Designing a nanobody against a DUF3006 protein

An isoleucine on a strand of the target meets the binder in two ways: its backbone offers hydrogen bonds, and its side chain offers a nonpolar surface. The target is a DUF3006 domain-containing protein from an unclassified Sporosarcina, and the binder is a nanobody.

Target sequence: MQRVVTGYIDRIEEERFAVLLVKDTGEEFITDVTALPESAREGVYLTITLTDGEITQLVIDRQETEVMEQKIEEQLKKIKSRSKGSRFKRG

Starting nanobody: QVQLQESGGGLVQAGGSLTLSCAVSGLTLSTSTMGWFRQAPGKEREFVAAIRWSSGSTYYTDSVKGRFTISRDNAKNTVFLQMNSLKPEDTAVYYCAAAKAIIIGPYVYEKFYNYWGQGTQVTVSS

The predicted pose of the binder on its target:
């Protein structure tokens, strides 16, 4: 049975192992980085094709990756701005 | 609270058979990977076998292929290790381990298993 889900590379450990998290379900997959598409890195979103519980295809979801990178950048600017204000008020 | 409890260890003659069981509680197994590891005296713990719960896909270290079978019983939340044609070299403490993740590839690496049982001794006499 085939499933197609959206997930992302949560982290890469020891430059060998990729931890993938499925966006909607929170399922976690651990696989070898050699199974990743070229140019995939932490924070990249993937279209993950599962056949009978096995990953059979990983494709970079460029649109979703770009959307999330922009959201993360905006949140970081917000946190840094708030931190500066809090530091001044706290003294 | 996740608990893994091994049973079925003991003393057996070379060429004999033994079945280990691992009862699992407190973990959603449908998205998990279960493993068996073993540690002989004076040696580092080593991978023996793994099973991805949902698919039933199994993996074995080379030294046990054809002799050991990992399996699971969904109704009992239990993982088994059937050990046939036992050798003195199989003497070790056998540990059940569980990963919250579906492990594809690096199933031999202890660091990916989040929960561990207490171990059960298997002794194979010549």
């Amino acid at each position: 049975m085939q499933r197609v889900v959206t997930g992302y590379i949560d982290r890469i450990e020891e430059e060998r192992f990729a931890v993938l998290l499925v966006k909607d379900t929170g399922e976690e997959f651990i696989t070898d980085v050699t199974a990743l598409p070229e140019s995939a890195r932490e924070g990249v979103y993937l279209t993950i094709t599962l056949t009978d519980g096995e990953i059979t295809q990983l494709v970079i979801d460029r649109q979703e990756t770009e959307v999330m990178e922009q959201k993360i950048e905006e949140q970081l600017k917000k946190i840094k701005s708030r931190s500066k204000g809090s530091r001044f008020k706290r003294g | 609270q996740v608990q893994l409890q091994e049973s079925g260890g003991g003393l057996v003659q070379a060429g004999g058979s033994l079945t280990l069981s691992c009862a699992v509680s407190g973990l959603t197994l449908s998205t998990s990977t279960m493993g068996w590891f073993r540690q002989a005296p004076g040696k580092e713990r080593e991978f023996v076998a793994a099973i991805r719960w949902s698919s039933g896909s199994t993996y074995y270290t080379d030294s046990v292929k054809g002799r050991f079978t990992i399996s699971r019983d969904n109704a009992k939340n239990t993982v088994f290790l059937q050990m046939n044609s036992l050798k003195p070299e199989d003497t070790a403490v056998y540990y059940c381990a569980a990963a919250k993740a579906i492990i594809i590839g690096p199933y031999v690496y202890e660091k990916f298993y989040n929960y561990w049982g207490q171990g059960t001794q298997v002794t194979v006499s010549s």

Numbering is sequential along each chain and follows no antibody scheme. The isoleucine is target Ile30. In the starting design, the backbone of CDR3 pairs with its strand through binder Ile102 and Ile104, while binder Pro106, Tyr109 and Phe112 gather around target Phe17. Binder Lys111 forms salt bridges with target Glu13 and Glu14. From CDR2, Arg52 and Ser57 reach target Glu54.

Each candidate is made from the best design so far, called the template, and compared with it. All structures and outcomes here are predictions from a model, and none has been checked by experiment.

1. With arginine in place of Ser57 in CDR2 and tyrosine in place of Ile103 in CDR3, the modelled interface deteriorates. In the template, the serine hydrogen-bonds to target Glu54 and the isoleucine only grazes target Ile30. The candidate cannot be placed reliably on the target, so its contacts are unknown and neither mutation can be singled out. Both are dropped.

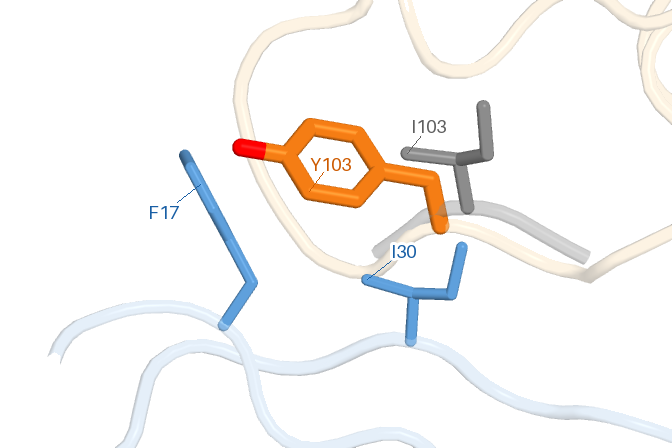
Tyrosine in place of binder Ile103 near target Phe17 and Ile30, with the old side chain gray, the new one orange and target residues blue. Only one of the repeated predictions is pictured each time, with dashes for its possible hydrogen bonds; only those that persist from model to model count as bonds in the text.

2. Tryptophan in place of Arg52 in CDR2 is predicted to impair binding. The arginine forms a salt bridge with target Glu54, whereas the tryptophan candidate yields no dependable model of the complex. A large, rigid ring may fit poorly here, though there are no contacts to confirm it. The template stands.

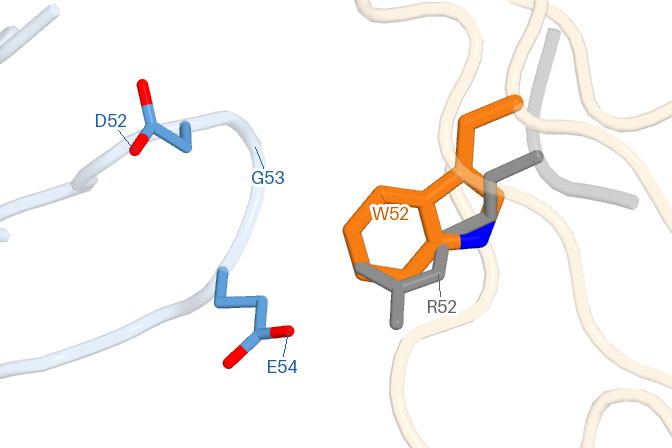
Tryptophan in place of binder Arg52, with target Asp52, Gly53 and Glu54.

3. Tryptophan in place of Tyr109 in CDR3 makes the modelled interface deteriorate. Tyrosine rests against target Phe17 and hydrogen-bonds to target Arg16. Tryptophan is also aromatic but is larger and lacks the hydroxyl, which may matter, although the candidate's position on the target is too uncertain to tell. Tyrosine stays.

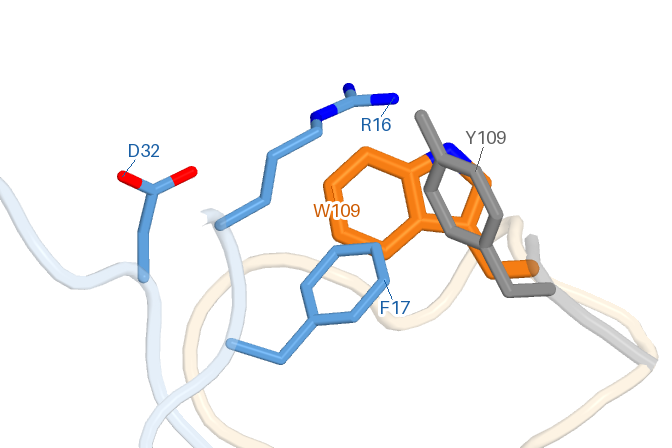
Tryptophan in place of binder Tyr109, with target Arg16, Phe17 and Asp32.

4. With glutamine in place of Ile104 in CDR3, the modelled interface improves greatly. Both residues make backbone hydrogen bonds to target Ile30 and Thr31 and lie against target Ile55. Glutamine trades contact with target Phe29 for contact with Glu54 and adds a hydrogen bond to the Ile55 backbone, while binder Arg52 settles against Glu54. The likely advantage is an amide that reaches a backbone group which a hydrocarbon cannot satisfy. This candidate becomes the template.

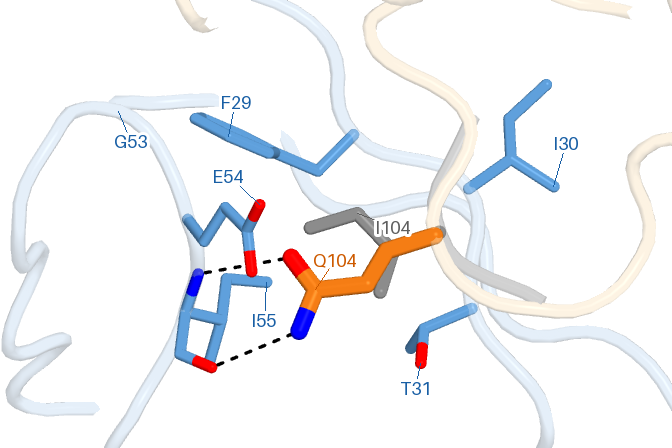
Glutamine in place of binder Ile104, with target Phe29, Ile30, Thr31, Glu54 and Ile55.

5. Arginine in place of Tyr109 is predicted to impair binding. Contact with target Phe17 survives, but the hydrogen bond to target Arg16 gives way to a close approach between positive charges. Repulsion is a plausible cause, and the mutation is not kept.

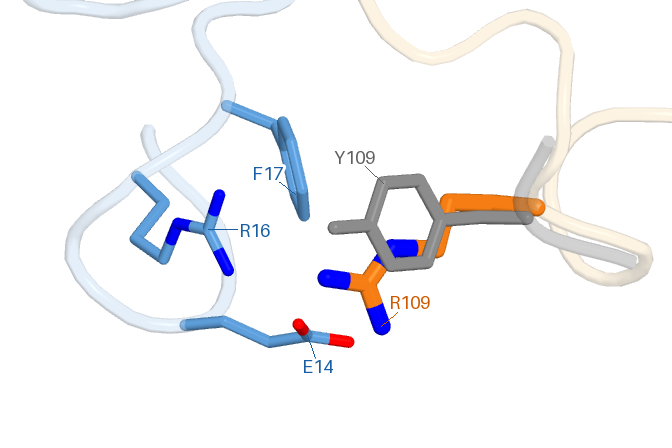
Arginine in place of binder Tyr109, with target Glu14, Arg16 and Phe17.

6. With tyrosine in place of Gln104, the modelled interface deteriorates. The ring adds contact with target Phe29 and Thr31, and the residue hydrogen-bonds to the backbone of target Gly53 instead of Ile55. Nearby, binder Ser55 comes against Gly53, and binder Arg52 loses its close fit against target Glu54. The extra surface apparently does not make up for glutamine's particular hydrogen bond, and Gln104 remains.

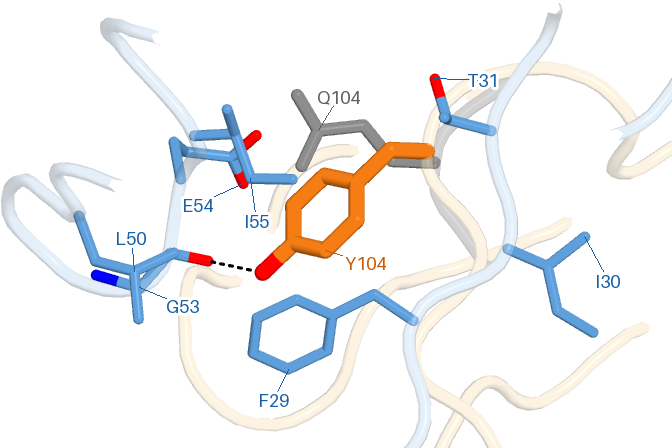
Tyrosine in place of binder Gln104, with target Phe29, Thr31, Gly53, Glu54 and Ile55.

7. Histidine in place of Ile102 and leucine in place of Tyr109, both in CDR3, are together predicted to impair binding. Histidine preserves the backbone pairing with target Glu28 and Ile30 and the contact with Phe29. Leucine still meets target Phe17, but its side chain cannot hydrogen-bond to Arg16. That is the visible loss, although histidine may share the responsibility. Neither mutation is carried forward.

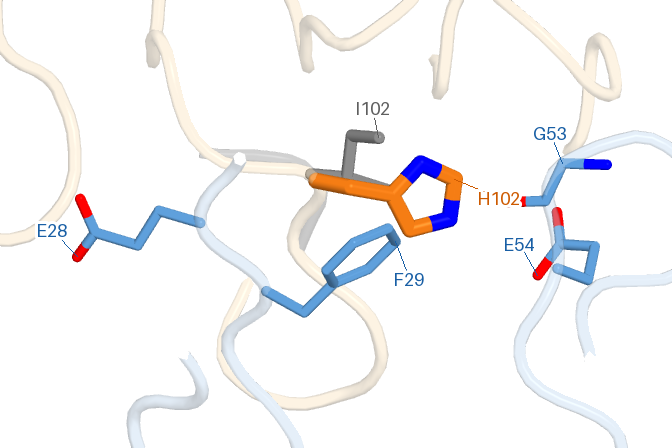
Histidine in place of binder Ile102, with target Glu28, Phe29, Gly53 and Glu54.

8. With histidine in place of Ser55 in CDR2 and valine in place of Phe112 in CDR3, the modelled interface deteriorates. Serine only brushes target Asp52 and Glu54, whereas histidine hydrogen-bonds to the Asp52 backbone. Valine, like phenylalanine, touches target Phe17 and Ile30. Binder Arg52, Tyr109 and Lys111 gain contacts, but Lys111 loses its salt bridge with target Glu13. That loss, or valine's smaller surface, may outweigh the gains. The template is unchanged.

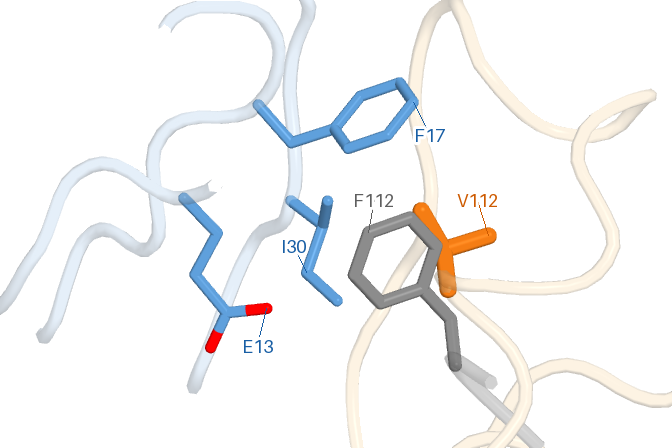
Valine in place of binder Phe112, with target Glu13, Phe17 and Ile30.

9. Arginine in place of Lys100 in CDR3 leaves the modelled interface about the same. Neither side chain makes lasting contact with the target, and the charge is conserved, which probably explains the indifference. The template keeps its lysine.

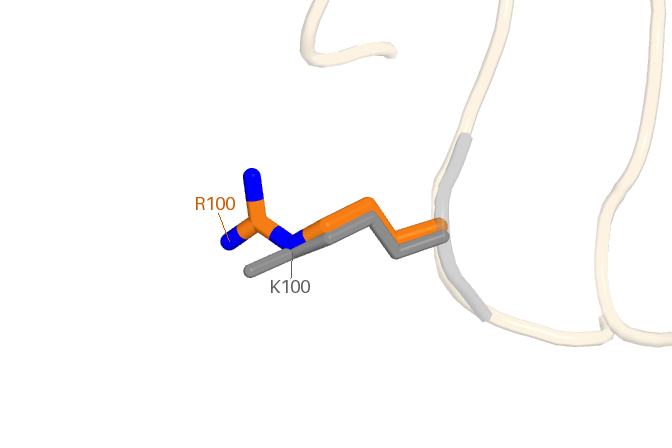
Arginine in place of binder Lys100, with no target residue near enough to be drawn.

10. Valine in place of Gln104 is predicted to impair binding severely. The backbone hydrogen bonds to target Ile30 and Thr31 persist, as does contact with Ile55, and binder Ser55 now touches target Gly53. However, valine neither reaches target Glu54 nor bonds to the Ile55 backbone. Isoleucine and tyrosine also lack that bond, which strengthens the inference that it sets glutamine apart. Glutamine is retained.

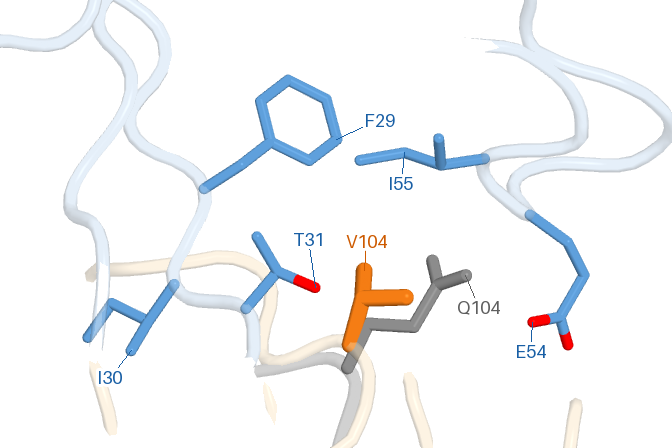
Valine in place of binder Gln104, with target Ile30, Thr31, Glu54 and Ile55.

11. Tyrosine in place of Ile102 causes the modelled interface to deteriorate. It keeps the backbone pairing and the contact with target Phe29, and it extends to target Gly53, hydrogen-bonding to the backbone there. Meanwhile, binder Gln104 loses contact with target Glu54, which suggests that the large ring makes its gains at a neighbour's expense. The mutation is discarded.

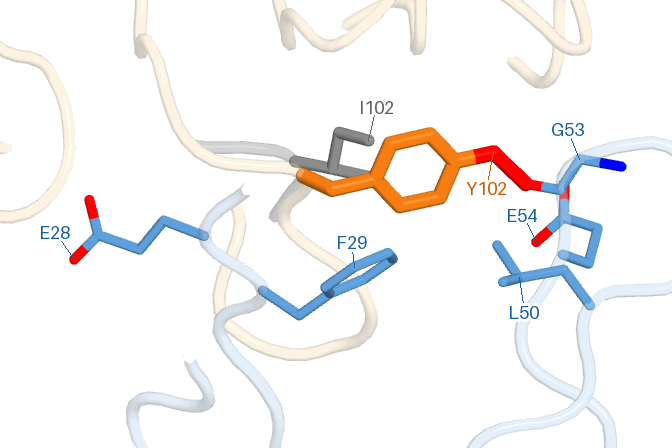
Tyrosine in place of binder Ile102, with target Glu28, Phe29, Gly53 and Glu54.

12. Isoleucine in place of Arg52 is predicted to improve binding greatly. The salt bridge with target Glu54 disappears, but isoleucine still lies against that residue, and binder Ser54 gains a hydrogen bond to the backbone of target Asp52. A side chain more compact than arginine or tryptophan may let CDR2 sit better against this part of the target. An exposed salt bridge can also be worth little, since water competes for both charges. This candidate becomes the template.

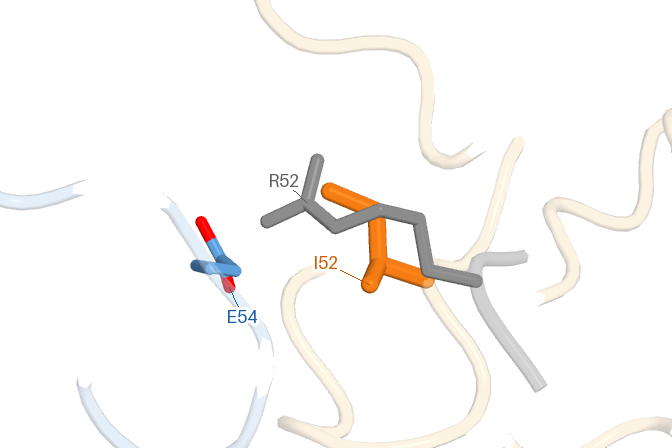
Isoleucine in place of binder Arg52, with target Glu54.

13. With arginine in place of Ser55 and alanine in place of Phe112, the modelled interface deteriorates sharply. In the current template, Ser55 fits against target Asp52 and Glu54 and hydrogen-bonds to both. Arginine forms a salt bridge with Glu54 but lets go of Asp52, and alanine scarcely reaches target Phe17 and Ile30. Binder Ile52 and Ser54 lose their contacts with Glu54 and Asp52, and binder Thr31 parts from target Glu27. Either mutation could be costly, and both are dropped.

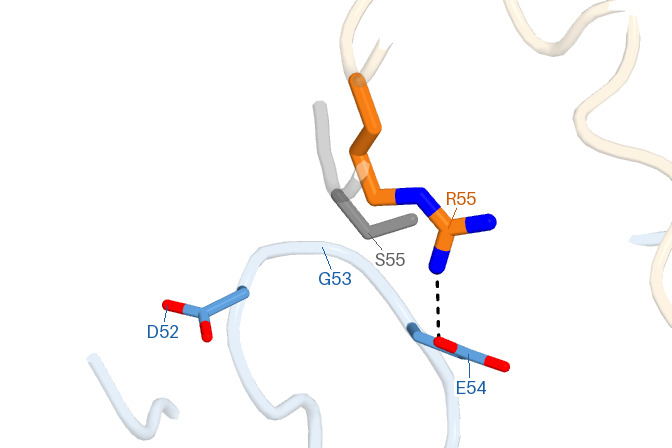
Arginine in place of binder Ser55, with target Asp52, Gly53 and Glu54.

14. Histidine in place of Ala101 and asparagine in place of Pro106, both in CDR3, are predicted to impair binding severely. Alanine sits against target Glu28 and Ile30, and proline against target Phe17, Ile30 and Thr31. Larger, polar side chains might crowd this patch, but no trustworthy arrangement of the complex emerges to show it or to separate the mutations. The template stands.

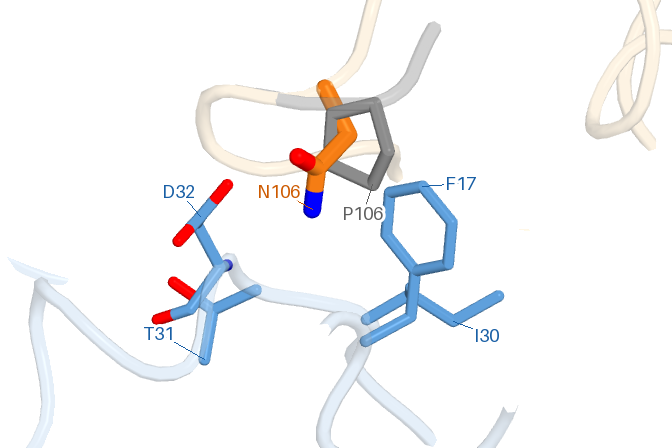
Asparagine in place of binder Pro106, with target Phe17, Ile30, Thr31 and Asp32.

15. With arginine in place of Tyr109, now on the template carrying Ile52, the modelled interface deteriorates. This time arginine finds a salt bridge with target Glu14 while still touching Phe17. It nevertheless replaces the hydrogen bond to target Arg16 with a nearby like charge, and binder Lys111 loses contact with Phe17. The new attraction seems insufficient compensation, and tyrosine stays.

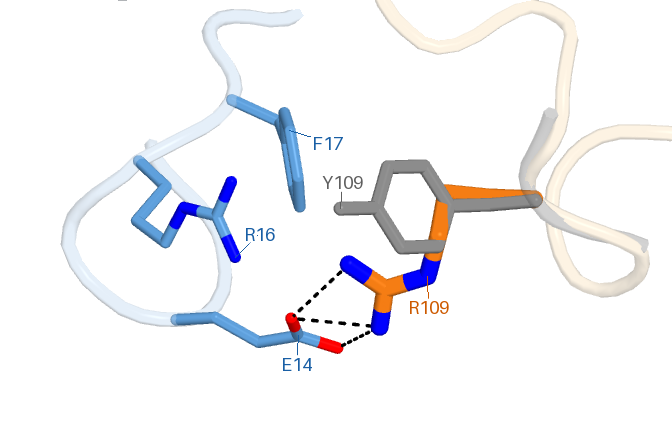
Arginine in place of binder Tyr109, with target Glu14, Arg16 and Phe17.

16. Isoleucine in place of Pro106 is predicted to impair binding greatly. It retains the contacts with target Phe17, Ile30 and Thr31 and adds Asp32, while the binder's own Thr31 loses target Glu27. These changes hardly explain so large an effect. A bulky, branched residue may strain the loop at this point. The mutation is not kept.

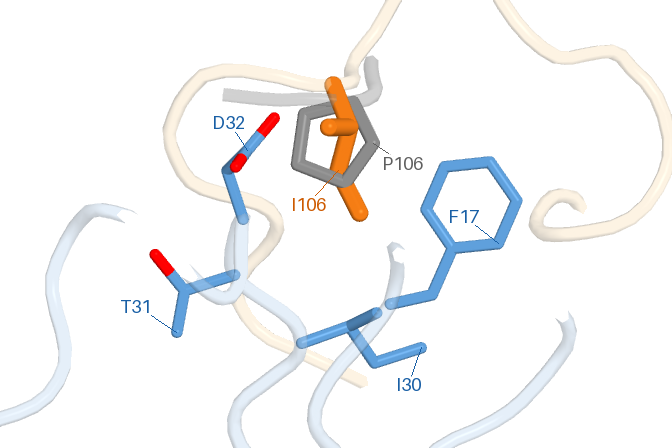
Isoleucine in place of binder Pro106, with target Phe17, Ile30, Thr31 and Asp32.

17. With asparagine in place of Ser55 and isoleucine in place of Ser57, the modelled interface deteriorates sharply. Asparagine bonds to the backbone of target Asp52 and isoleucine leans on target Glu54, but the serines' hydrogen bonds to Glu54 are gone. Binder Ile52, Ser54 and Lys111 also lose contacts. Small hydroxyl groups appear to suit this carboxylate, though the share of each serine is unresolved. Both serines remain.

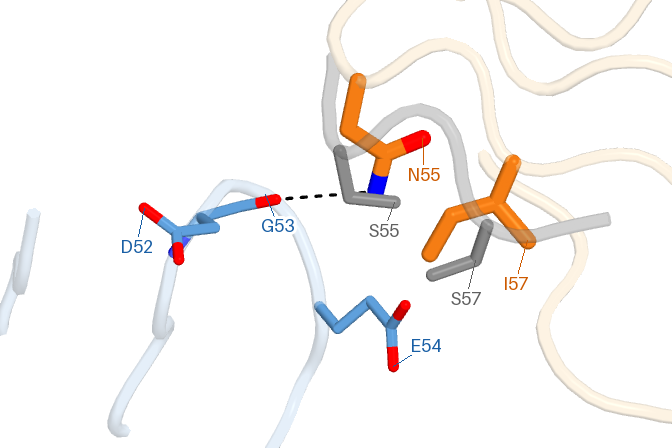
Asparagine in place of binder Ser55 and isoleucine in place of binder Ser57, with target Asp52, Gly53 and Glu54.

18. Proline in place of Ile103 is predicted to impair binding severely. In the template, the isoleucine rests on target Ile30, between residues whose backbones pair with the target strand. Proline restricts the backbone and lacks an amide hydrogen, so it may distort this stretch, but the candidate's placement is too doubtful to confirm that. The template is unchanged.

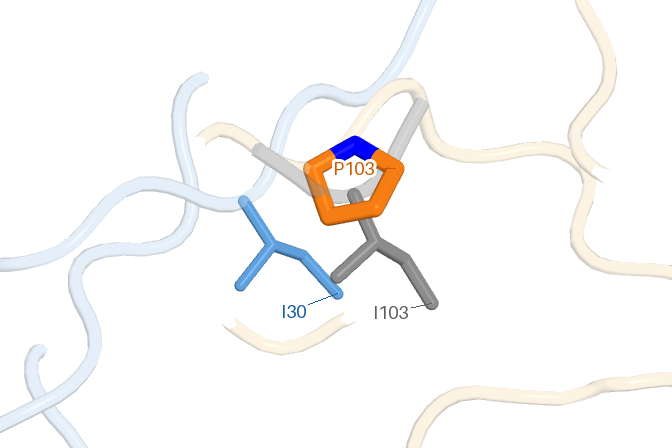
Proline in place of binder Ile103, with target Ile30.

19. With valine in place of Ile102 and glycine in place of Pro106, the modelled interface improves. Valine preserves the pairing with target Glu28 and Ile30 and the contact with Phe29. Glycine gives up proline's contacts and only skims target Phe17. Binder Gly105 gains a backbone hydrogen bond with Ile30, and binder Phe112 reaches target Glu13. In exchange, binder Gln104 and Tyr109 lose their hydrogen bonds to target Thr31 and Arg16, respectively, and binder Lys111 leaves Phe17. Glycine's flexibility may allow the new backbone pairing, but neither mutation is tested alone. Both are carried forward.

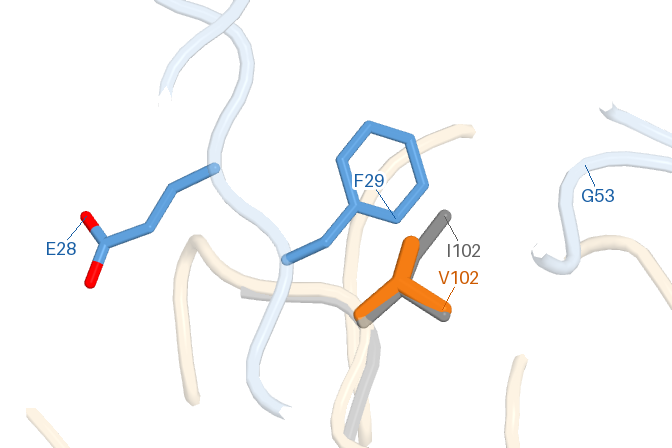
Valine in place of binder Ile102, with target Glu28, Phe29 and Gly53.

Candidate 19 is the best design overall, differing from the start by Ile52, Val102, Gln104 and Gly106. Its interface is modelled with confidence, and it is predicted to bind far better than the starting nanobody.

Final nanobody: QVQLQESGGGLVQAGGSLTLSCAVSGLTLSTSTMGWFRQAPGKEREFVAAIIWSSGSTYYTDSVKGRFTISRDNAKNTVFLQMNSLKPEDTAVYYCAAAKAVIQGGYVYEKFYNYWGQGTQVTVSS

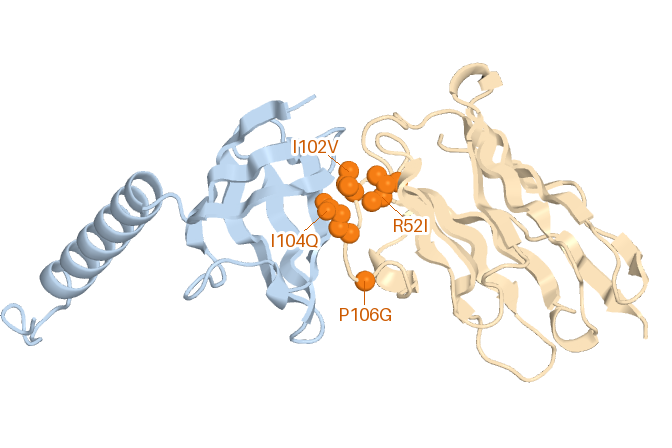
The whole final complex, with the target pale blue, the binder pale orange and the side chains that differ from the start as orange spheres.

The predictions favor a binder whose CDR3 backbone, at positions 102, 104 and 105, pairs with the target strand bearing Glu28 and Ile30. Modest nonpolar side chains suit this stretch: Ala101, valine or isoleucine at 102, and Ile103. Position 104 does best with glutamine, whose amide can reach the backbone of target Ile55, and glycine at 106 is favored in combination with Val102. Further along, binder Tyr109 and Phe112 cover target Phe17, while binder Lys111 supplies a positive charge for target Glu13 and Glu14. In CDR2, the preferred arrangement is a compact isoleucine at 52, with serines at 54, 55 and 57 hydrogen-bonding to target Asp52 and Glu54.

The predictions disfavor large aromatic rings at binder positions 52, 102 and 104, a short hydrocarbon at 104, proline at 103, isoleucine at 106, and tryptophan or arginine at 109 beside target Arg16. An added contact or salt bridge does not reliably improve predicted binding. This target appears to reward side chains that let both loops settle against it and hydrogen-bond to its backbone.